Scientist: The binder covers a largely helical surface of a Death-on-curing family protein, along with a short strand and nearby loops.

The target is: MSIHWLSMRLVIAIHQEQISEHGGADGLRDKGLLESALIRPQNQYYYHKITNISSLASTYTFSIVKNHPFIDGNKRTGFISGVTFLMLNGSHFTASEVEVVHIIQTLASGRITEEELQQWFVKKSKQMNN

The starting antibody Fv is: VH: QVQLVQSGAEVKKPGSSVKVSCKASGYTIGASQNHWVRQAPGQGLEWMGEIWLRLGLTDYNQRFKGRVTITADESTSTAYMELSSLRSEDTAVYYCARVVYVGDKTSAIWGQGTLVTVSS VL: DIVMTQTPLSLSVTPGQPASISCRSSQSLLRNIEYYALHWYLQKPGQSPQLLIYESSNRASGVPDRFSGSGSGTDFTLKISRVEAEDVGVYYCMQDYDDSSTFGQGTKLEIK

This is the structural model for those sequences.
């Protein structure tokens, strides 16, 4: 199985687009924290046998939001990175915009766990090209 | 150890309402999806709806839309299902369940069931 | 709603023999690559349902390896390689692909 992983350049581009659209301070606060966030889904796949694409996508979102590698836009960048990973691997995300905002804000405030976020990604993912 | 304990059997008249409770121990009621499923005598399982309180998600079977209300109270670790405008065909055993299909182990815990009898 | 159709609706099986139950959905249950929103439950006489198989092919904790699930798209199968007396009950497939879940009609398995 060939998985299309997110590159650092793609995630930085996603971040730049989110800042351009929604405002906030541009910039990478800590490159090491971004690198750590982006390698976690691959580590889960190769070393912990987590193969569900939706689960791996949630790890991108969780790790970026929690590691806070950017000055601003970590919530939006984290979410869009997870959805982009889904799309690159043949799935799309079906939750409404209102639901997304609520869940990501709740994640950022520490009121939902990584497992809860993972379950949500699984529930709201569907195969593309149906 | 995760357990779900439901309220006791009820006998109801047509047109009334019933509210079944489901108390959780060993986990936080809002931390996962809580489902409600019923089974009429001699019949199969019928999904009624679900709540995921922390995530603000509530979904209902369209066949019950408008008659079913599912709520939860995290402080008492209890979920509730209320069915209004009862009919004789609503006679069934009502189950609550915590179901998680993600990860490396089984997370499917069902309550013992609550018999609701609707008779005139 | 997604309609789930099970066949057969009842089985009578000699102990030690295999059994096979089919479940068909009215639309694809594929969430991503190899993960399907299709699950199997067993309800033993007088008991609440218990999970057997999740996501088409994964055995739940404590489920014997004589139970296996397979299938893709719209067609799914539960197999019991050697039926035992404790396997008696009603087997249900269930989908949670959309916001509204549905069960199949159930398949009653009896010994004989």
């Amino acid at each position: 199985m060939s998985i299309h992983w997110l590159s650092m350049r793609l995630v930085i581009a996603i971040h730049q687009e989110q800042i351009s659209e929604h405002g906030g301070a541009d910039g990478l606060r800590d490159k090491g924290l971004l690198e750590s966030a982006l390698i976690r889904p691959q580590n889960q796949y190769y070393y912990h046998k987590i193969t569900n694409i939706s689960s791996l996508a949630s790890t991108y979102t969780f790790s970026i939001v929690k590691n806070h590698p950017f000055i601003d836009g970590n919530k939006r960048t984290g979410f869009i990175s997870g959805v982009t990973f889904l799309m690159l691997n043949g799935s799309h995300f079906t939750a409404s915009e209102v639901e997304v905002v609520h869940i990501i804000q709740t994640l950022a405030s520490g009121r939902i766990t990584e497992e809860e976020l993972q379950q949500w990604f699984v529930k709201k993912s569907k195969q593309m090209n149906n | 150890q995760v357990q779900l304990v439901q309220s006791g059997a009820e006998v109801k008249k047509p047109g009334s309402s019933v509210k079944v409770s489901c108390k959780a121990s060993g986990y936080t009621i809002g931390a996962s999806q809580n489902h409600w499923v019923r089974q009429a005598p001699g019949q199969g399982l019928e999904w009624m709806g679900e709540i995921w309180l922390r995530l603000g998600l509530t979904d209902y079977n369209q066949r019950f839309k408008g008659r079913v209300t599912i709520t939860a109270d995290e402080s008492t670790s209890t979920a509730y299902m209320e069915l209004s405008s009862l009919r004789s065909e609503d006679t069934a055993v009502y189950y609550c369940a915590r179901v998680v299909y993600v990860g490396d182990k089984t997370s499917a815990i069902w309550g013992q069931g609550t018999l609701v009898t609707v008779s005139s | 709603d997604i309609v789930m159709t099970q066949t057969p609706l009842s089985l009578s099986v000699t102990p030690g023999q295999p059994a096979s139950i089919s479940c068909r959905s009215s639309q694809s249950l594929l969430r991503n690559i190899e993960y399907y929103a299709l699950h199997w439950y067993l309800q033993k006489p007088g008991q609440s349902p218990q999970l057997l198989i999740y996501e088409s092919s994964n055995r739940a904790s404590g489920v014997p390896d004589r139970f296996s699930g397979s299938g893709s798209g719209t067609d799914f199968t539960l197999k019991i390689s050697r039926v035992e007396a404790e396997d008696v009950g009603v087997y249900y497939c269930m989908q949670d692909y959309d916001d509204s879940s549905t069960f199949g009609q159930g398949t009653k398995l009896e010994i004989k």

Colleague: Every structure and outcome here is computed by a prediction model, with no binding measured. Numbering runs sequentially along each chain. Binder residues carry HC or LC, for heavy or light chain, and unprefixed residues are the target's.

Scientist: What does LC E55S do?

Colleague: LC E55, in CDR-L2, only grazes N52. The candidate is a poorer predicted binder than the start, which remains the working design. No reliable pose emerges, and that faint contact doesn't explain the loss.

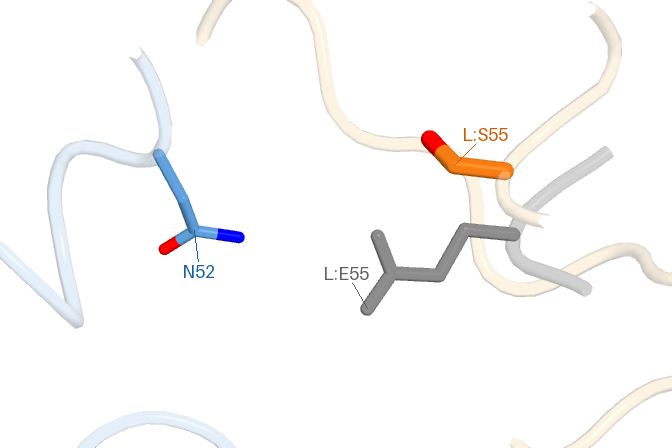
LC E55S beside N52, with the old side chain gray, the new one orange and target residues blue. Only one of the repeated predictions is pictured each time, with dashes for its possible hydrogen bonds; the text goes by what most predictions agree on, which may be fewer bonds.

Scientist: And LC R31E with LC Y35G, in CDR-L1?

Colleague: LC R31 hydrogen-bonds to the backbone of V122, K123 and S125, while its own backbone bonds to S91 and Q127. LC Y35 bonds to T51 and N52. The modelled interface deteriorates sharply, leaving no dependable pose. Glutamate cannot donate arginine's hydrogen bonds and glycine has no ring to pack, so either edit could be responsible.

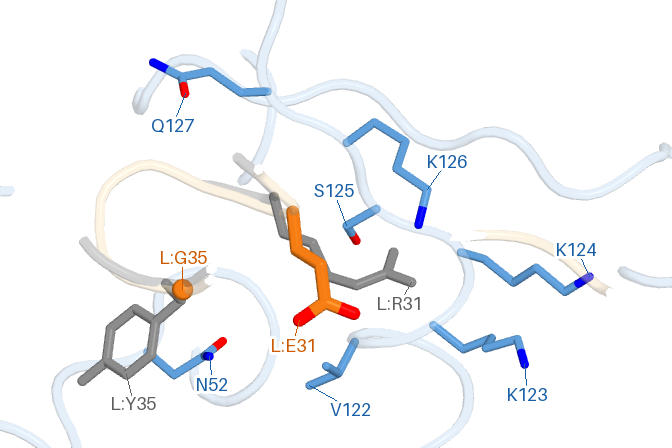
LC R31E and LC Y35G with N52 and V122 through Q127.

Scientist: What about HC R54H with LC R31V?

Colleague: HC R54, in CDR-H2, forms a salt bridge with E116, and LC R31 holds that backbone stretch. This is a far poorer predicted binder, with uncertain placement. Both replacements probably lack the reach and charge of arginine, but their effects can't be separated.

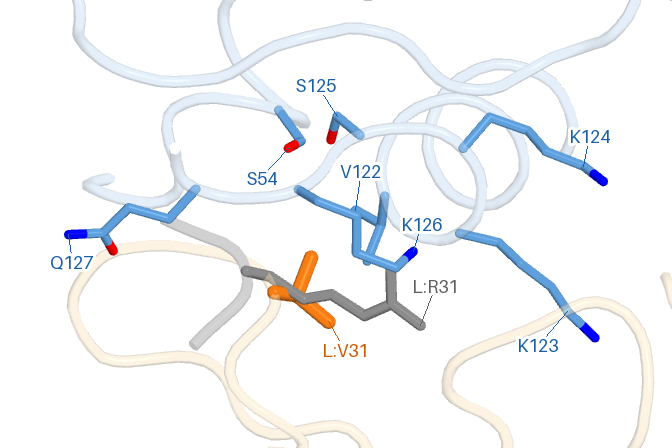
LC R31V with S54 and V122 through Q127.

Scientist: How do LC Y97P and LC D99Q fare?

Colleague: In CDR-L3, LC Y97 rests against K126 and LC D99 pairs with K124. The modelled interface deteriorates greatly. No clear pose remains; proline may distort the loop, while glutamine gives up the charge that complements lysine.

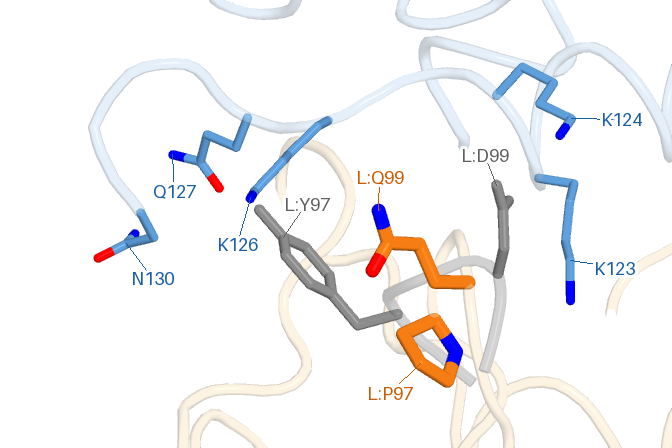
LC Y97P and LC D99Q near K123, K124 and K126.

Scientist: Suppose HC Q33E comes with HC W52D?

Colleague: HC Q33, in CDR-H1, has no stable contact, while HC W52, in CDR-H2, lies against Q119 and W120. The pair gives a much poorer predicted binder without a trustworthy pose. Losing the broad ring could hurt, as could adding acids near E116.

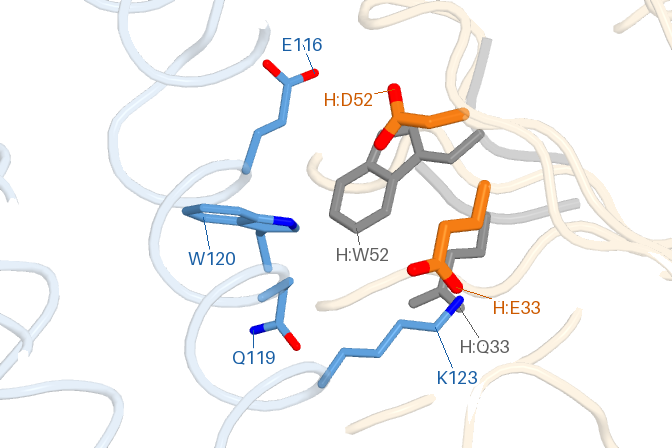
HC W52D and HC Q33E with E116, Q119, W120 and K123.

Scientist: And HC A31G with HC Q33Y?

Colleague: HC A31 just brushes E116, and HC Q33 holds nothing steadily. The modelled interface improves, so both edits enter the working design. HC Y33 now packs against K123 and HC G31 skims E116 and Q119, though LC Y35 loses its bond to the N52 backbone. A ring against lysine's hydrocarbon stem plausibly helps, but neither edit is tested alone.

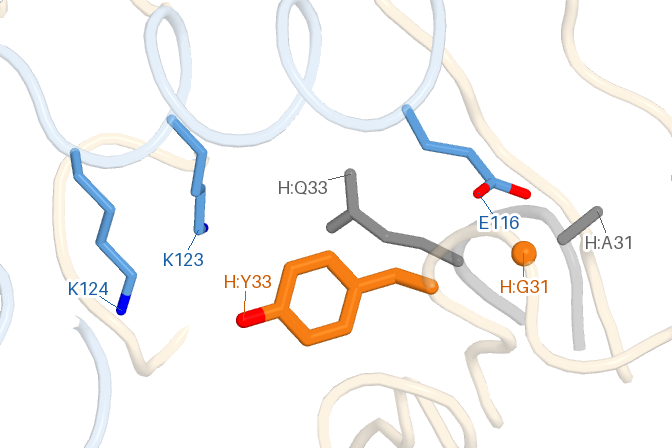
HC A31G and HC Q33Y near E116, K123 and K124.

Scientist: What happens with LC N32W and LC D96F?

Colleague: LC N32 hydrogen-bonds to N52 and S54 and touches I53; the backbone of LC D96 bonds to K123. This candidate is a far poorer predicted binder. Its pose is unresolved, but large rings may crowd sites suited to small polar residues.

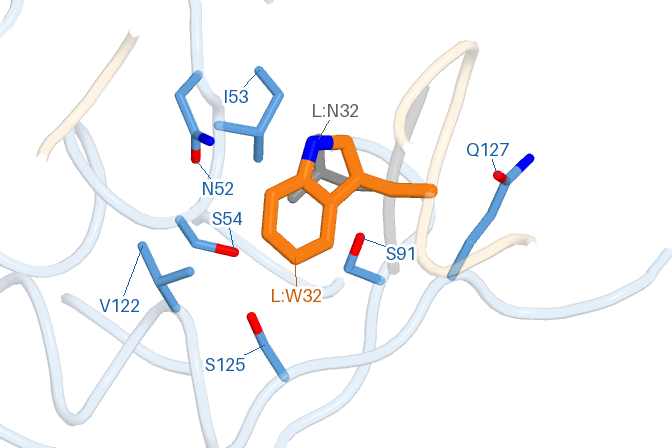
LC N32W with N52, I53 and S54.

Scientist: What about HC G103Y, in CDR-H3?

Colleague: The glycine makes no lasting contact. Predicted binding is about the same, so the edit isn't kept. Tyrosine reaches I50 and bonds to the K49 backbone, apparently without net benefit.

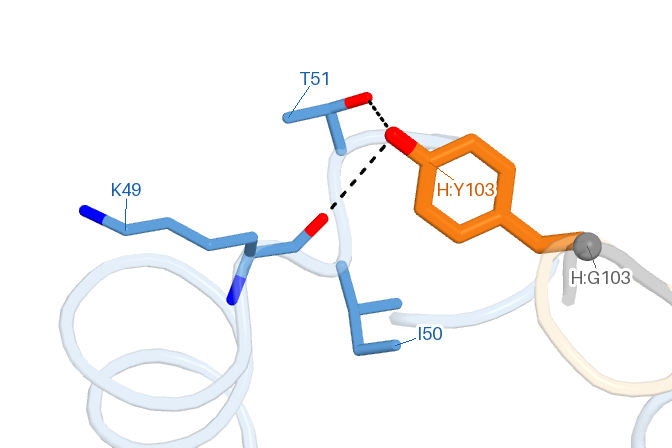
HC G103Y beside K49, I50 and T51.

Scientist: And LC I33R?

Colleague: LC I33, in CDR-L1, touches M1. Arginine makes a better predicted binder and joins the working design. It retains M1, adds packing against I53, and hydrogen-bonds to N89 and the S2 backbone. Its long stem probably preserves the nonpolar contact while its tip reaches polar partners.

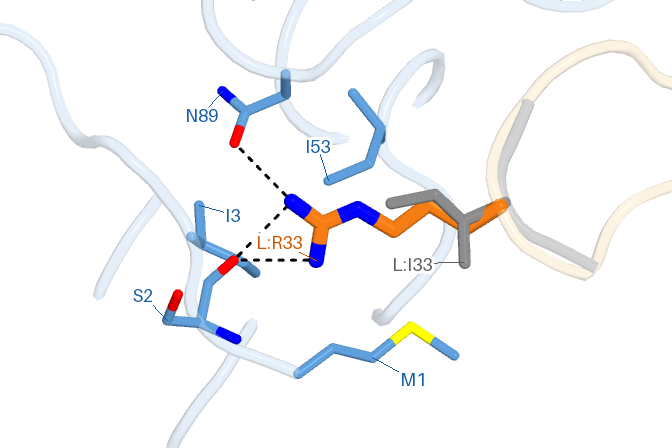
LC I33R with M1, S2, I53 and N89.

Scientist: How does HC W52A with LC R31D compare?

Colleague: HC W52 now lies against E116 and Q119, and LC R31 still grips the backbone around K123. The modelled interface deteriorates severely, with no credible pose. An acid might seem attractive near K123, but arginine's hydrogen bonds may matter more than charge matching. Removing the tryptophan clouds that inference.

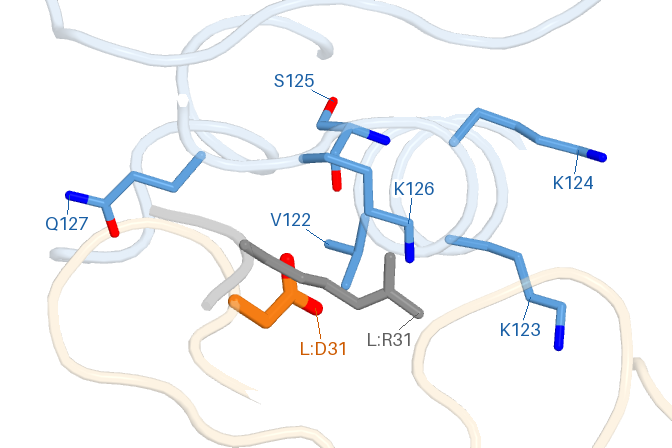
LC R31D beside V122 through Q127.

Scientist: What does LC S101Y do?

Colleague: This CDR-L3 serine has no regular partner on the target. The result is a poorer predicted binder. Tyrosine packs against and bonds to K123, but backbone bonds from LC L30 to Q127 and from LC D96 to K123 disappear. The added bulk seems to displace its neighbours.

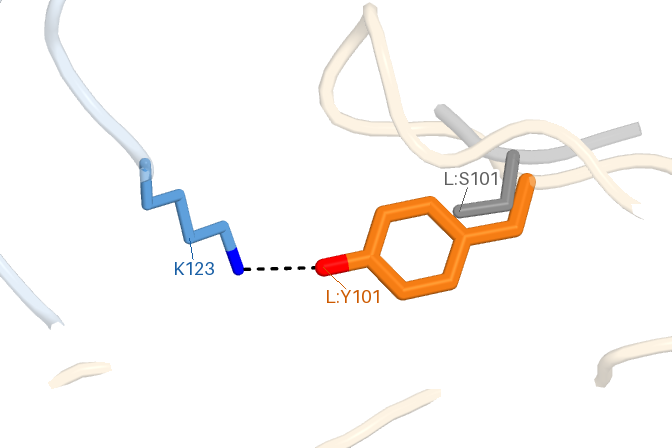
LC S101Y next to K123.

Scientist: And HC G103Y together with HC T106Y?

Colleague: Neither CDR-H3 residue has a persistent contact. The modelled interface improves, and the working design takes both. HC Y103 packs against I50 and E115, hydrogen-bonds to E115, and bonds through its backbone to Q118. HC Y101 gains contacts with N52, Q119 and V122, while HC V102 leaves Q118. HC Y106 finds no steady partner, so any contribution may come through loop shape.

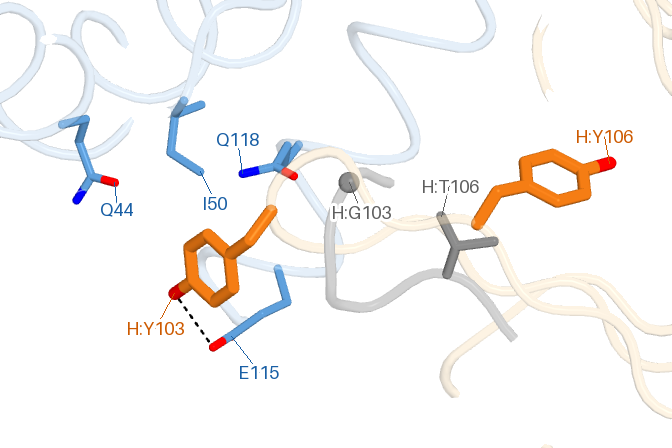
HC G103Y and HC T106Y with I50, E115 and Q118.

Scientist: What about HC Y103Q with LC N32F?

Colleague: HC Y103 has those I50, E115 and Q118 contacts, and LC N32 bonds to N52 and S54. This is a much poorer predicted binder. Glutamine keeps I50 and Q118 but loses E115; phenylalanine keeps only I53. LC R33 trades S2 and I53 for a backbone bond to Q127, which LC L30 loses. Lost polar contacts and a shifted CDR-L1 probably both matter.

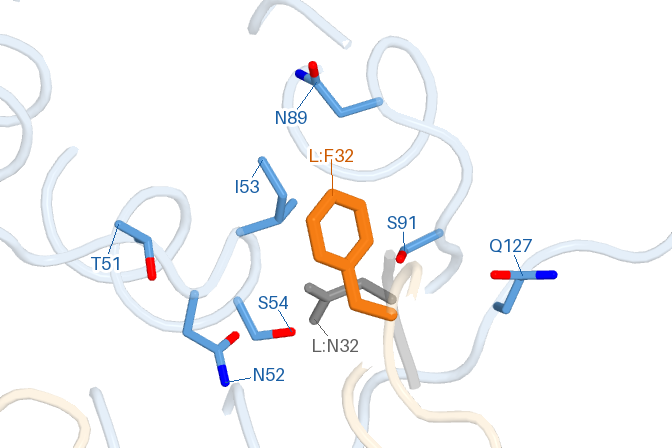
LC N32F near N52, I53, S54 and Q127.

Scientist: And HC Y103G alone?

Colleague: That removes the ring lying against I50 and E115 while retaining HC Y106. The modelled interface deteriorates, so tyrosine stays. Glycine preserves the Q118 bond, but HC Y101 loses its bond to N52, HC V102 its contact with E115, and HC D104 its bond to the T51 backbone. Tyrosine seems to organise the loop in this setting, although it made little difference in the earlier one.

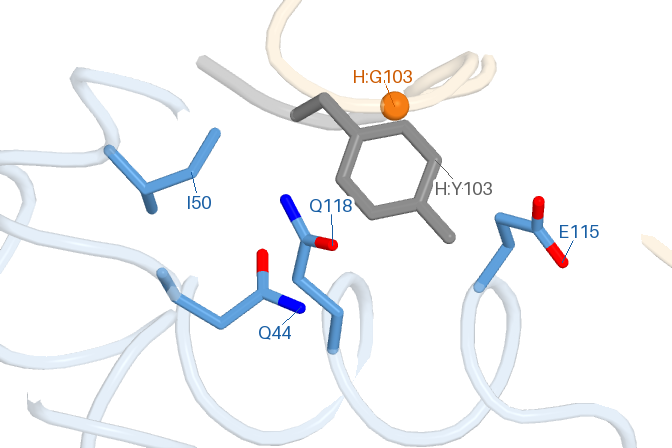
HC Y103G with I50, E115 and Q118.

Scientist: What does LC L30Y do?

Colleague: LC L30 leans on Q127, and their backbones hydrogen-bond. The modelled interface is about as good as before, and leucine stays. Tyrosine keeps the packing without the bond. LC R31 loses contacts with S91, V122 and K123 while LC R33 gains I3 and T51, so the changes may cancel.

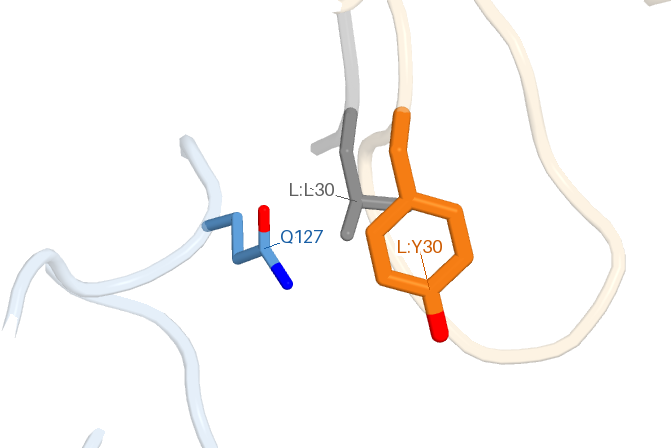
LC L30Y beside Q127.

Scientist: Which design comes out best overall?

Colleague: The one carrying HC A31G, HC Q33Y, HC G103Y, HC T106Y and LC I33R. It is a far better predicted binder than the start, with a confidently modelled interface.

Its sequence is: VH: QVQLVQSGAEVKKPGSSVKVSCKASGYTIGGSYNHWVRQAPGQGLEWMGEIWLRLGLTDYNQRFKGRVTITADESTSTAYMELSSLRSEDTAVYYCARVVYVYDKYSAIWGQGTLVTVSS VL: DIVMTQTPLSLSVTPGQPASISCRSSQSLLRNREYYALHWYLQKPGQSPQLLIYESSNRASGVPDRFSGSGSGTDFTLKISRVEAEDVGVYYCMQDYDDSSTFGQGTKLEIK

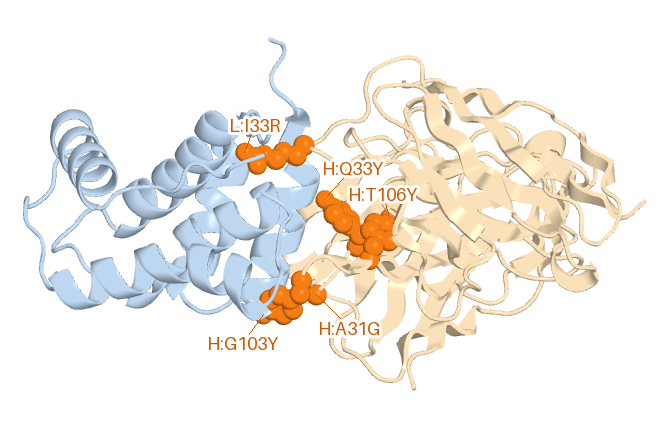
The whole final complex, with the target pale blue, the binder pale orange and side chains that differ from the start as orange spheres.

Scientist: So what does this target want from a binder?

Colleague: The predictions favor hydrogen-bond donors in CDR-L1: LC R31 for the backbone around K123, LC R33 for the N-terminus and N89, small LC N32 for N52 and S54, and LC Y35 for T51. They favor rings at HC Y33 against K123, HC W52 against Q119 and W120, and HC Y103, accompanied by HC Y106, against I50 and E115. Untested HC L55 and HC L57 cover the nonpolar patch at I103. Acidic HC E50, LC D99 and LC D98 meet K123, K124 and K126 respectively, while HC R54 meets E116.

They disfavor acids or valine at LC R31, rings at LC N32, and shrinking HC W52, though that evidence comes from paired edits. Single edits argue for keeping LC E55 and avoiding bulk at LC S101, where a new contact comes at the expense of existing backbone bonds.